# A minibinder interface with a Flavobacteriaceae DUF7832 protein

The starting design is a 63-residue minibinder with three helices, the second of which lies against a DUF7832 domain-containing protein from Flavobacteriaceae. All structures and binding effects here are computed rather than measured, and they may be mistaken.

Target sequence, possibly one domain of the protein: MFGKLFNKKKKELKEVDESFVFDKAKYHFDSINEAELDEEQAYVHTGLFFAWVIKNDLYSEFLLEESNDEIEKTKSEQISPSELYMNWDGVLIGELLNKIGFNFAMDYFEFDNGEYVNDYEETLSSEDDPDIFRVRNNWENYHKIAKIIDNRFEKWNKNWC

Starting binder sequence: GRKTAEELLAEFEREIAAVAASPDPDGSAARAERIRIASRFQLRLAKVPMDEEQREFFRRLAQ

Folding the sequences together gives this model.
């Protein structure tokens, strides 16, 4: 007879909520335009996370079927790290993520609960340009934040598996 | 869980107040820190419903 102890040891990955919205670039356009910043800046913070998702194969079969060429170009760094995200109109929803990717994004990326925004600011902002809406969309910046995300993901896997 | 606009704005206010209480609140480091705080909370509030009074409160505190 299975008891409560077995239930405590089970993995509790949630099923993907395909309609869950993590971010939309359009949420940021008013503040970016008020600050007279490039509209690309509405995409970069989420675009760099999405590039990490792509490089780690945490995207859904739906995204693979729709964007295979751009996925390969992202992995080979032939396009900018945020370009695929921008080509999806800057909408990051659960439909784009596989089960592991969705659960990690809920715990780490989601703005209410996760540390991603703090890690992004600490890693990529500077004293000369402290606004997180001034981060350049390039592979150097991707690799800086990706190292942090890798460490977070490794710990996340251990803590709950 | 999910934080309300009221809770997030209270956190924002506390972080801004800490900068105002720092040794050189009019210096360049304090100004940079306020910008960093405001931009983080702009992201955190992006999906949270706010009424007009709450939006005005954020704007005043950010500038």
């Amino acid at each position: 007879m299975f008891g409560k102890l077995f239930n405590k040891k089970k993995k509790e990955l949630k099923e993907v909520d395909e309609s869950f919205v993590f971010d939309k670039a359009k949420y940021h356009f008013d503040s970016i335009n008020e600050a007279e910043l490039d509209e690309e800046q509405a995409y970069v913070h989420t675009g760099l996370f999405f590039a990490w998702v792509i490089k780690n194969d945490l995207y859904s079969e739906f995204l693979l079927e729709e964007s295979n060429d751009e996925i390969e170009k992202t992995k080979s760094e032939q396009i900018s790290p945020s370009e695929l995200y921008m080509n999806w109109d800057g909408v990051l929803i659960g439909e784009l993520l596989n089960k592991i990717g969705f659960n990690f994004a809920m715990d780490y990326f989601e703005f209410d609960n996760g540390e991603y925004v703090n890690d992004y600011e600490e890693t990529l902002s500077s004293e000369d340009d402290p606004d997180i809406f001034r981060v350049r969309n390039n592979w150097e910046n991707y690799h800086k934040i990706a190292k942090i995300i890798d460490n977070r993901f490794e710990k996340w896997n251990k803590n709950w598996c | 869980g999910r934080k309300t606009a009221e809770e997030l704005l209270a956190e924002f206010e506390r972080e801004i107040a800490a900068v105002a209480a720092s040794p050189d609140p009019d210096g360049s480091a304090a100004r940079a820190e306020r910008i960093r705080i405001a931009s983080r909370f702009q992201l955190r509030l992006a999906k949270v419903p706010m009424d007009e009074e709450q939006r005005e409160f954020f704007r005043r505190l950010a500038q």

Early in helix 2, the binder's A32 and I35 rest against the target loop around P130, and its R36 and R40 form salt bridges with target E121. Further along, binder S39 meets target I132, binder Q42 meets target F133, and binder L43 sits among the target's H45, V117, I132 and F133. Binder A46 and K47 lie against target Y27, where the helix gives way to a loop.

Each variant carries mutations in the binder and is compared with its parent, the best design up to that point.

## Helix 2 and the loop that follows it

Q to S at position 42 is predicted to be advantageous. The glutamine lies against target F133, and the serine keeps that contact while adding a hydrogen bond to target S31. Binder A32 and R36 also gain contacts with the target loop from S125 to E127. A short polar side chain may let the helix settle more closely, and this variant becomes the parent.

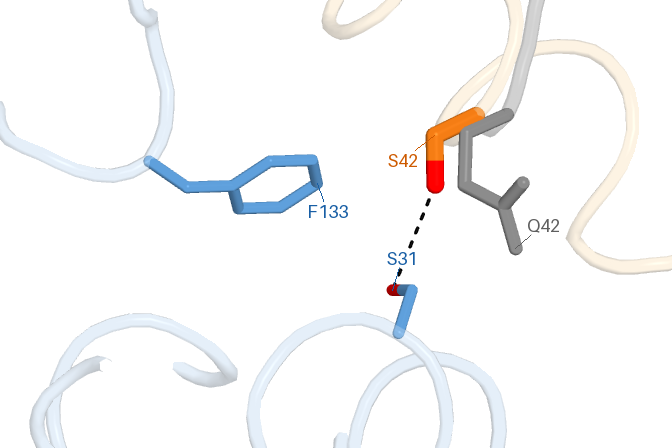
Q to S at position 42, with the old side chain in gray, the new one in orange, and target S31 and F133 in blue. Dashes in these pictures mark polar contacts in a single prediction; the discussion ignores those that don't recur across predictions.

Combining I to K at position 35 with R to L at position 44 is computed to be strongly unfavorable. In the parent, I35 rests on target P130 and D131, while R44 only grazes target D112. The variant cannot be placed reliably on the target. Putting a charge where a hydrophobic side chain met the proline is a plausible cause, but the two mutations are not separated.

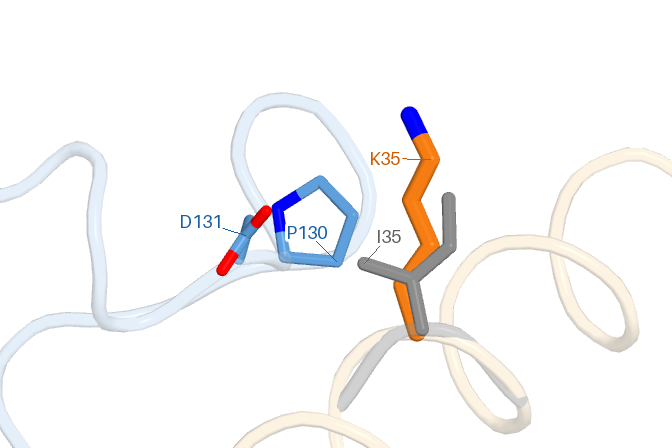
I to K at position 35 beside target P130 and D131, with the variant laid onto the parent's pose.

R to K at position 36, together with K to V at position 47, is computed to be favorable. K36 loses the arginine's hydrogen bond to target S125 but lies along the target's E121, S125, S126 and P130. V47 gives up a salt bridge to target E110 and a hydrogen bond to the backbone of target V21, and sits against the target's aromatic Y27 and F111. Near the binder's N terminus, R2 switches its salt bridge from target D112 to E110, and K3 gains a backbone hydrogen bond to D112. The aromatic patch may prefer a nonpolar partner, although neither mutation can be credited alone. Both are carried forward.

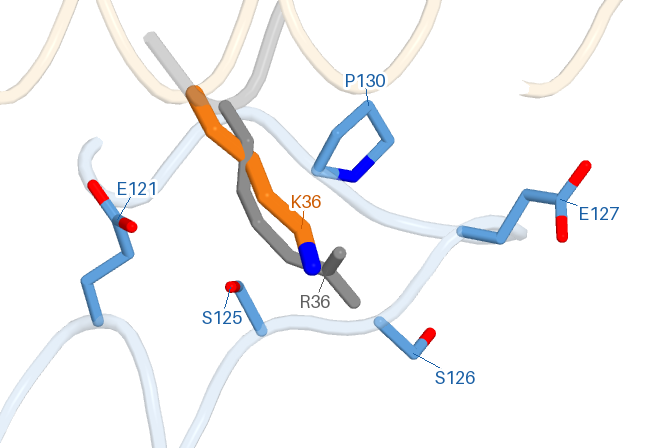
R to K at position 36, with target E121, S125, S126, E127 and P130.

A to P at position 46 is predicted to be severely damaging. Both residues touch target Y27, so the contacts do not explain the loss. Proline lacks a backbone amide hydrogen and restricts the chain's geometry, which could distort the end of helix 2.

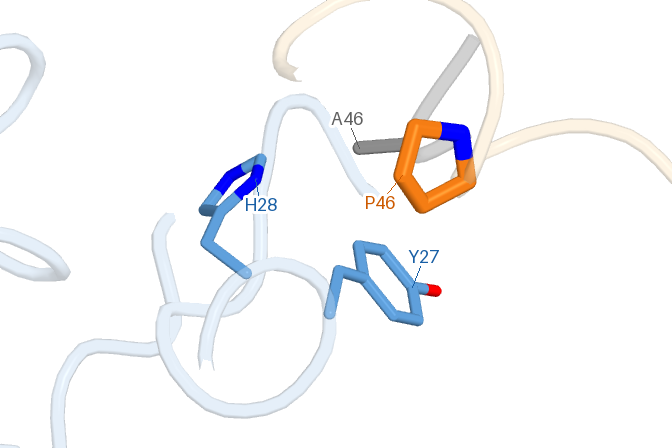
A to P at position 46, next to target Y27 and H28.

At position 47, V to M is predicted to be advantageous. Methionine retains the valine's contacts with target Y27 and F111 and extends to target V21 and F22. Its longer, flexible side chain probably covers this hydrophobic patch more fully, outweighing the contacts lost between binder S39 and target F133 and between binder L43 and target I132. The parent now includes M47.

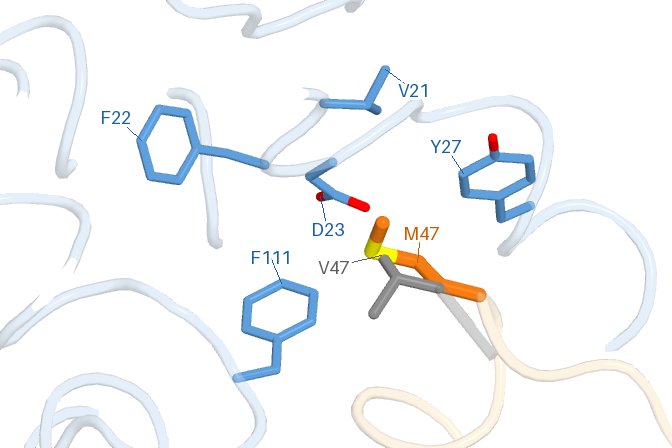
V to M at position 47, among target V21, F22, D23, Y27 and F111.

## The N-terminal loop and the start of helix 2

The charge reversal K to E at position 3 is computed to be highly unfavorable. The parent's K3 lies against target D112 and makes a backbone hydrogen bond to it, whereas the variant has no dependable bound structure. Since glutamate could make the same backbone bond, repulsion from the acidic D112 is a likelier explanation.

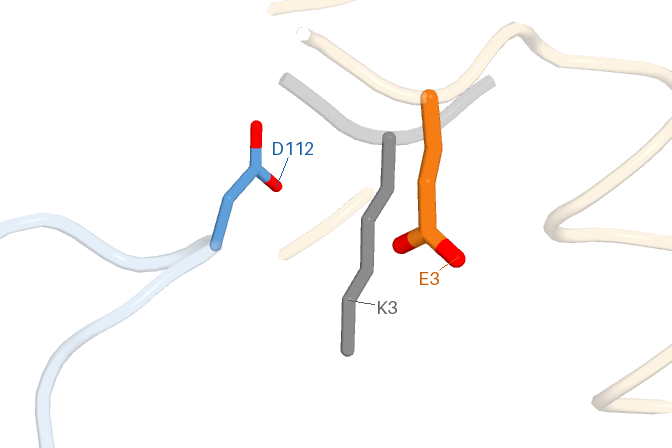
K to E at position 3, near target D112.

A variant with A to Q at position 32 and I to S at position 37 is predicted to be very damaging. Binder A32 fits against target E127 and P130, and binder I37 has only marginal contact with target E121. With both changed, the binder's placement is uncertain. Glutamine may crowd the target loop, or serine may weaken the helix and its packing within the binder.

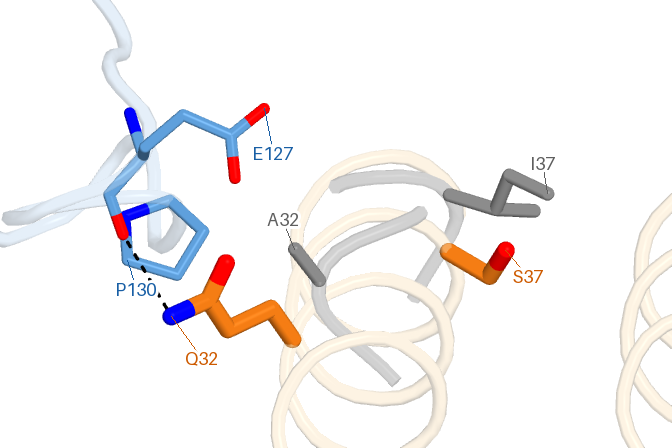
A to Q at position 32 and I to S at position 37, with target E127 and P130.

S to V at position 28 is predicted to be tolerated, with essentially no change. The serine's hydrogen bond to target E127 becomes a packing contact with the same residue, and binder R2, S39 and L43 pick up contacts with target F20, F133 and I132, respectively. These exchanges appear to balance, and the parent keeps S28.

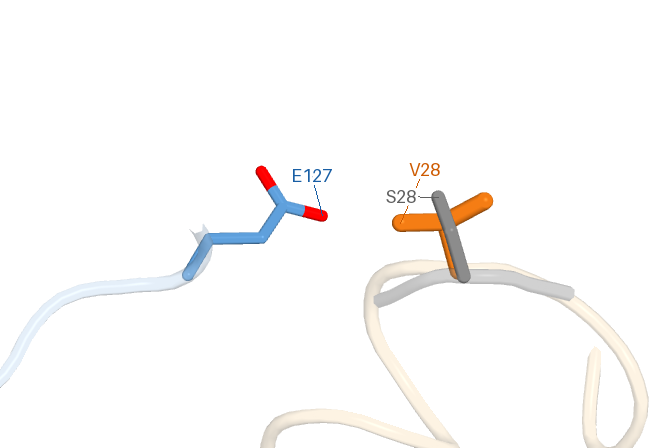
S to V at position 28, beside target E127.

## The central pocket and its surroundings

L to Y at position 43 is computed to be strongly unfavorable. The leucine occupies a pocket formed by the target's H28, H45, F111, V117 and F133, and no reliable complex emerges with tyrosine in its place. The rigid ring and its hydroxyl are probably too bulky or too polar for this site.

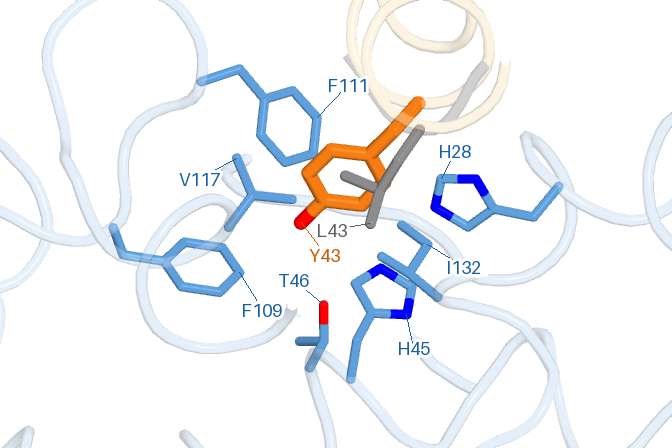
L to Y at position 43, with surrounding target residues including H28, H45, F111 and V117.

At the same position, L to I is predicted to be tolerated, leaving the design about level with the parent. Isoleucine meets all of leucine's target partners and adds I132, while binder R40 loses its packing against target E121 and binder A46 loses contact with target H28. The pocket seems to accept either branching pattern in an aliphatic side chain of this size. L43 is retained.

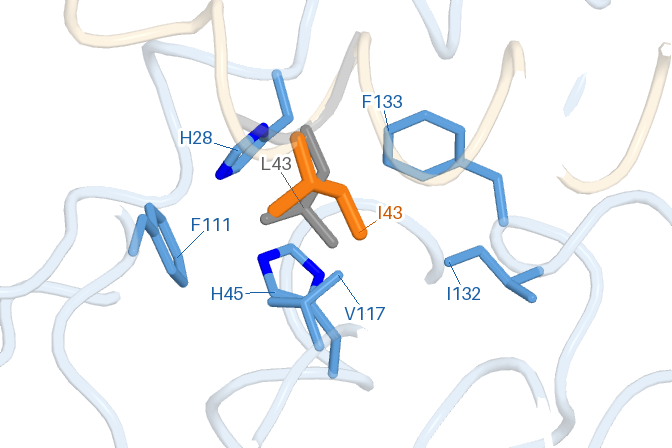
L to I at position 43, among target H28, H45, F111, V117, I132 and F133.

Pairing K to R at position 3 with L to A at position 43 is predicted to be severely damaging. R3 remains positive, bonds to the backbone of target D112 and touches target N113. A43 still reaches target V117 and F133 but loses H28, H45 and F111. A new salt bridge from binder K36 to target E121 and a hydrogen bond from binder R44 to target N118 do not compensate. An underfilled pocket is the likely cause, though neither mutation is tested alone.

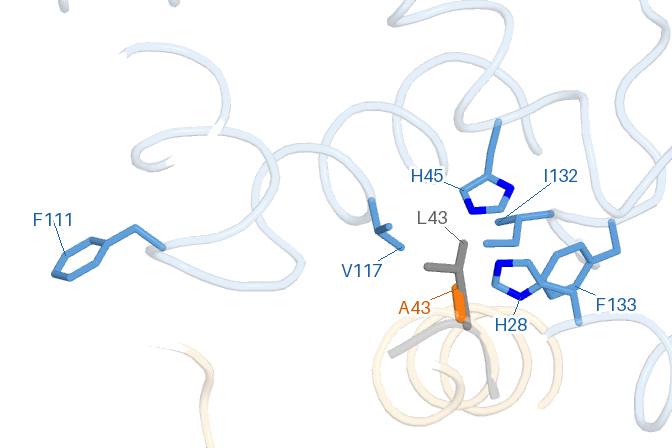
L to A at position 43, with target H28, H45, F111, V117, I132 and F133.

Together, R to H at position 40 and M to F at position 47 are computed to be very unfavorable. H40 replaces the salt bridge to target E121 with a hydrogen bond and loses target N118, while keeping V117. F47 holds on to target F22, Y27 and F111 but exchanges V21 for D23. The shorter, mostly neutral histidine may be a poor partner for the glutamate, and the stiff phenyl ring may fit less well than methionine. Either or both could be responsible.

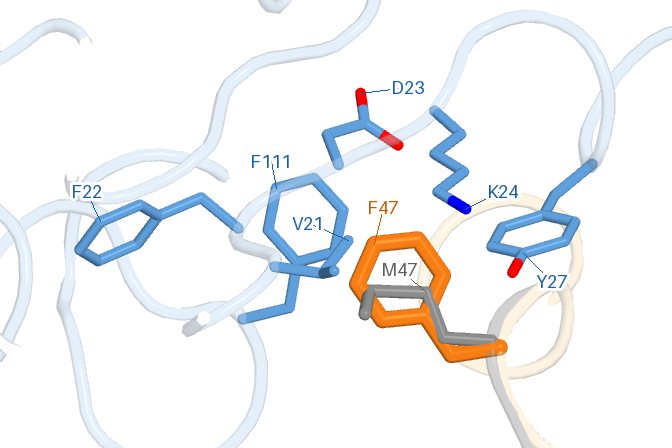
M to F at position 47, with target V21, F22, D23, K24, Y27 and F111.

## The flanking helices

In helix 3, R to K at position 59 is predicted to be tolerated, with a neutral effect. The arginine just brushes target E34, and the lysine makes no persistent contact with the target. This peripheral position appears to contribute little, and the parent is unchanged.

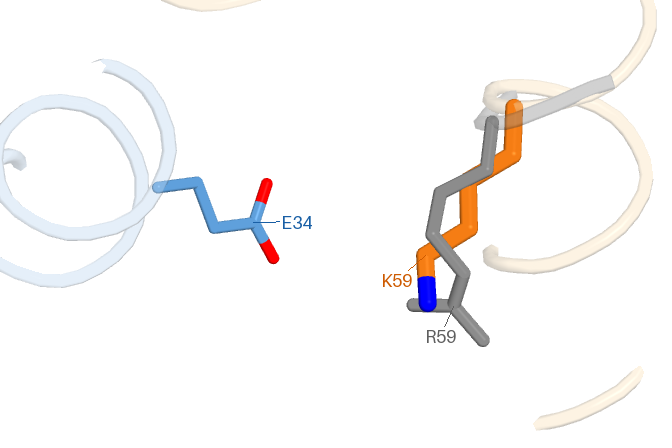
R to K at position 59, with target E34.

In helix 1, L to Y at position 8 is computed to be neither favorable nor unfavorable. Leucine scarcely reaches target D112, whereas tyrosine rests against it and forms hydrogen bonds to it and to the backbone of target F111. The added contacts bring no clear predicted gain, perhaps because they replace bonds to water. The mutation is not carried forward.

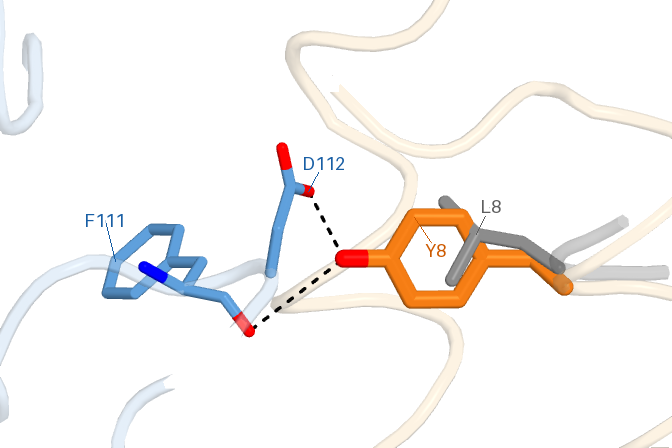
L to Y at position 8, beside target F111 and D112.

## The target-facing side of helix 2

K to V at position 36 is predicted to be highly damaging. Valine keeps the lysine's contacts with target E121 and P130 but no longer reaches S125 or S126. Binder R40 also loses target N118, and binder L43 and A46 lose target H28. Since both arginine and lysine are accommodated here, the site probably calls for length and positive charge. Valine's low helix propensity may add to the cost.

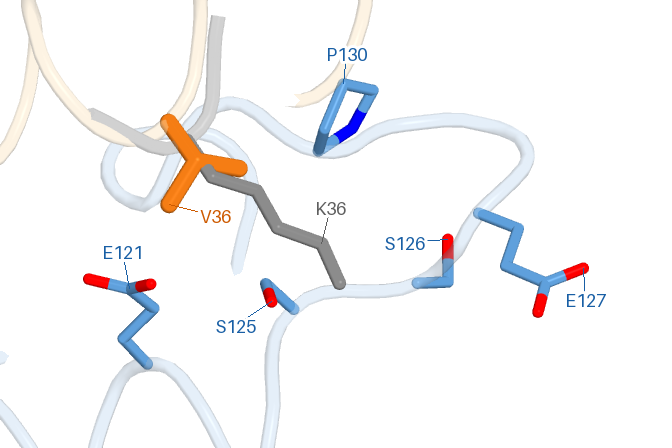
K to V at position 36, with target E121, S125, S126, E127 and P130.

A to I at position 32, combined with A to Y at position 46, is computed to be strongly unfavorable. In the parent, A32 lies against target E127 and P130, and A46 against target Y27 and H28. The variant has no well-defined position on the target. Bulk at either site could hold the helix away from the surface, but their separate effects are unknown.

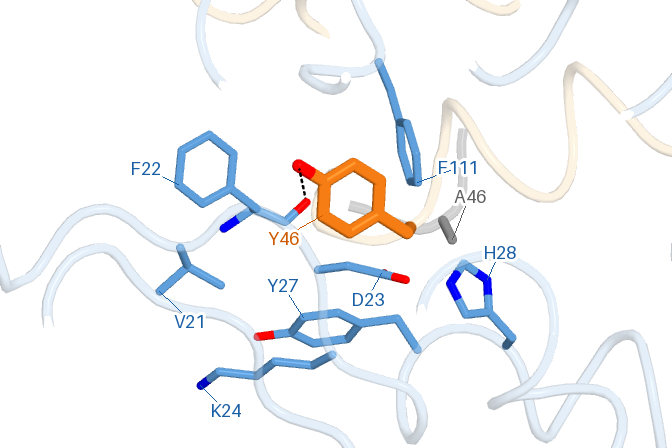
A to Y at position 46, with nearby target residues including F22, Y27, H28 and F111.

R to N at position 40 is predicted to be very damaging. The arginine stretches across target V117 and N118 to its salt bridge with E121, and with asparagine the bound arrangement cannot be modelled with confidence. Like histidine, asparagine is shorter and lacks a dependable positive charge, which suggests that reach and charge matter here.

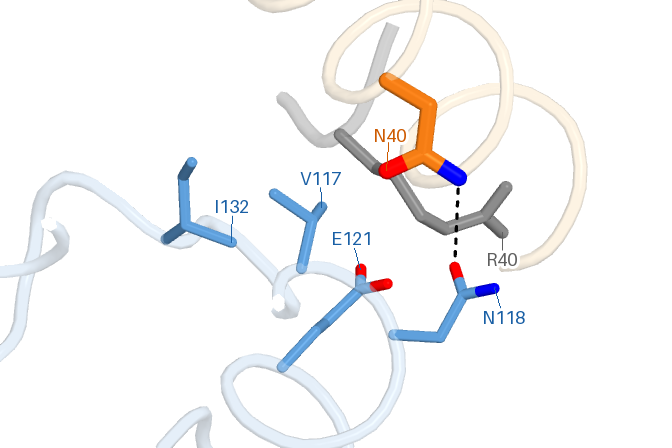
R to N at position 40, with target V117, N118, E121 and I132.

The combination of R to I at position 44 and A to K at position 46 is computed to be highly unfavorable. The parent's R44 only skims target F111 and D112, while its A46 sits against target Y27 and H28. No trustworthy complex is obtained for the variant. Lysine may be too large for the alanine's site, and removing a positive charge near target D112 may also contribute.

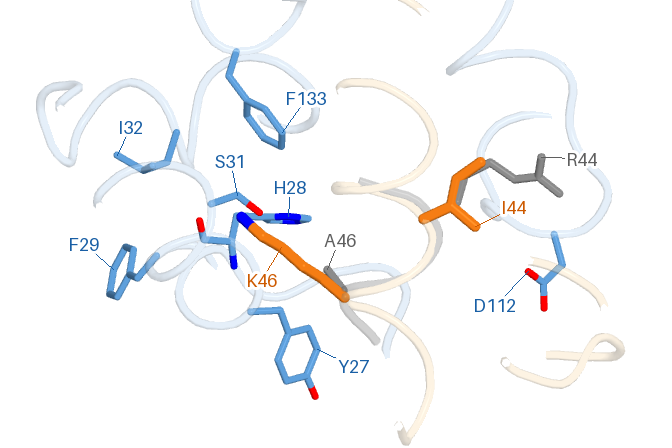
A to K at position 46 and R to I at position 44, laid onto the parent's pose, with target residues including Y27, H28 and D112.

## The interface as a whole

The best design overall has this sequence: GRKTAEELLAEFEREIAAVAASPDPDGSAARAERIKIASRFSLRLAMVPMDEEQREFFRRLAQ

It differs from the start by R to K at position 36, Q to S at position 42 and K to M at position 47, the last reached by way of valine. Together these mutations are predicted to be strongly advantageous, and the interface is modelled with confidence.

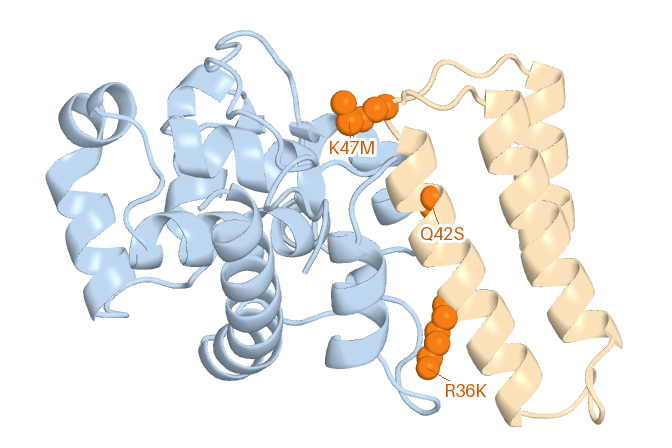
The final complex, with the target in pale blue, the binder in pale orange, and the side chains that differ from the start as orange spheres.

The predictions favor a binder whose second helix joins hydrophobic packing to charge complementarity. Position 43 suits leucine or isoleucine in the pocket lined by target H28, H45, F111, V117 and F133. Just beyond the helix, position 47 does best with a flexible, nonpolar methionine across target V21, F22, Y27 and F111. Long, positive side chains are favored at positions 36 and 40 around target E121, as is a positive residue at position 3 near target D112. At position 42, a small serine that can bond to target S31 is preferred to glutamine.

The predictions argue against glutamate at position 3, short neutral residues at 36 or 40, tyrosine at 43 and proline at 46. More tentatively, because the evidence comes from paired mutations, they favor keeping alanine at 32 and 46, a hydrophobic residue at 35, and enough bulk at 43 to fill the pocket. The mutations tried at the peripheral positions 8, 28 and 59 leave predicted binding about the same.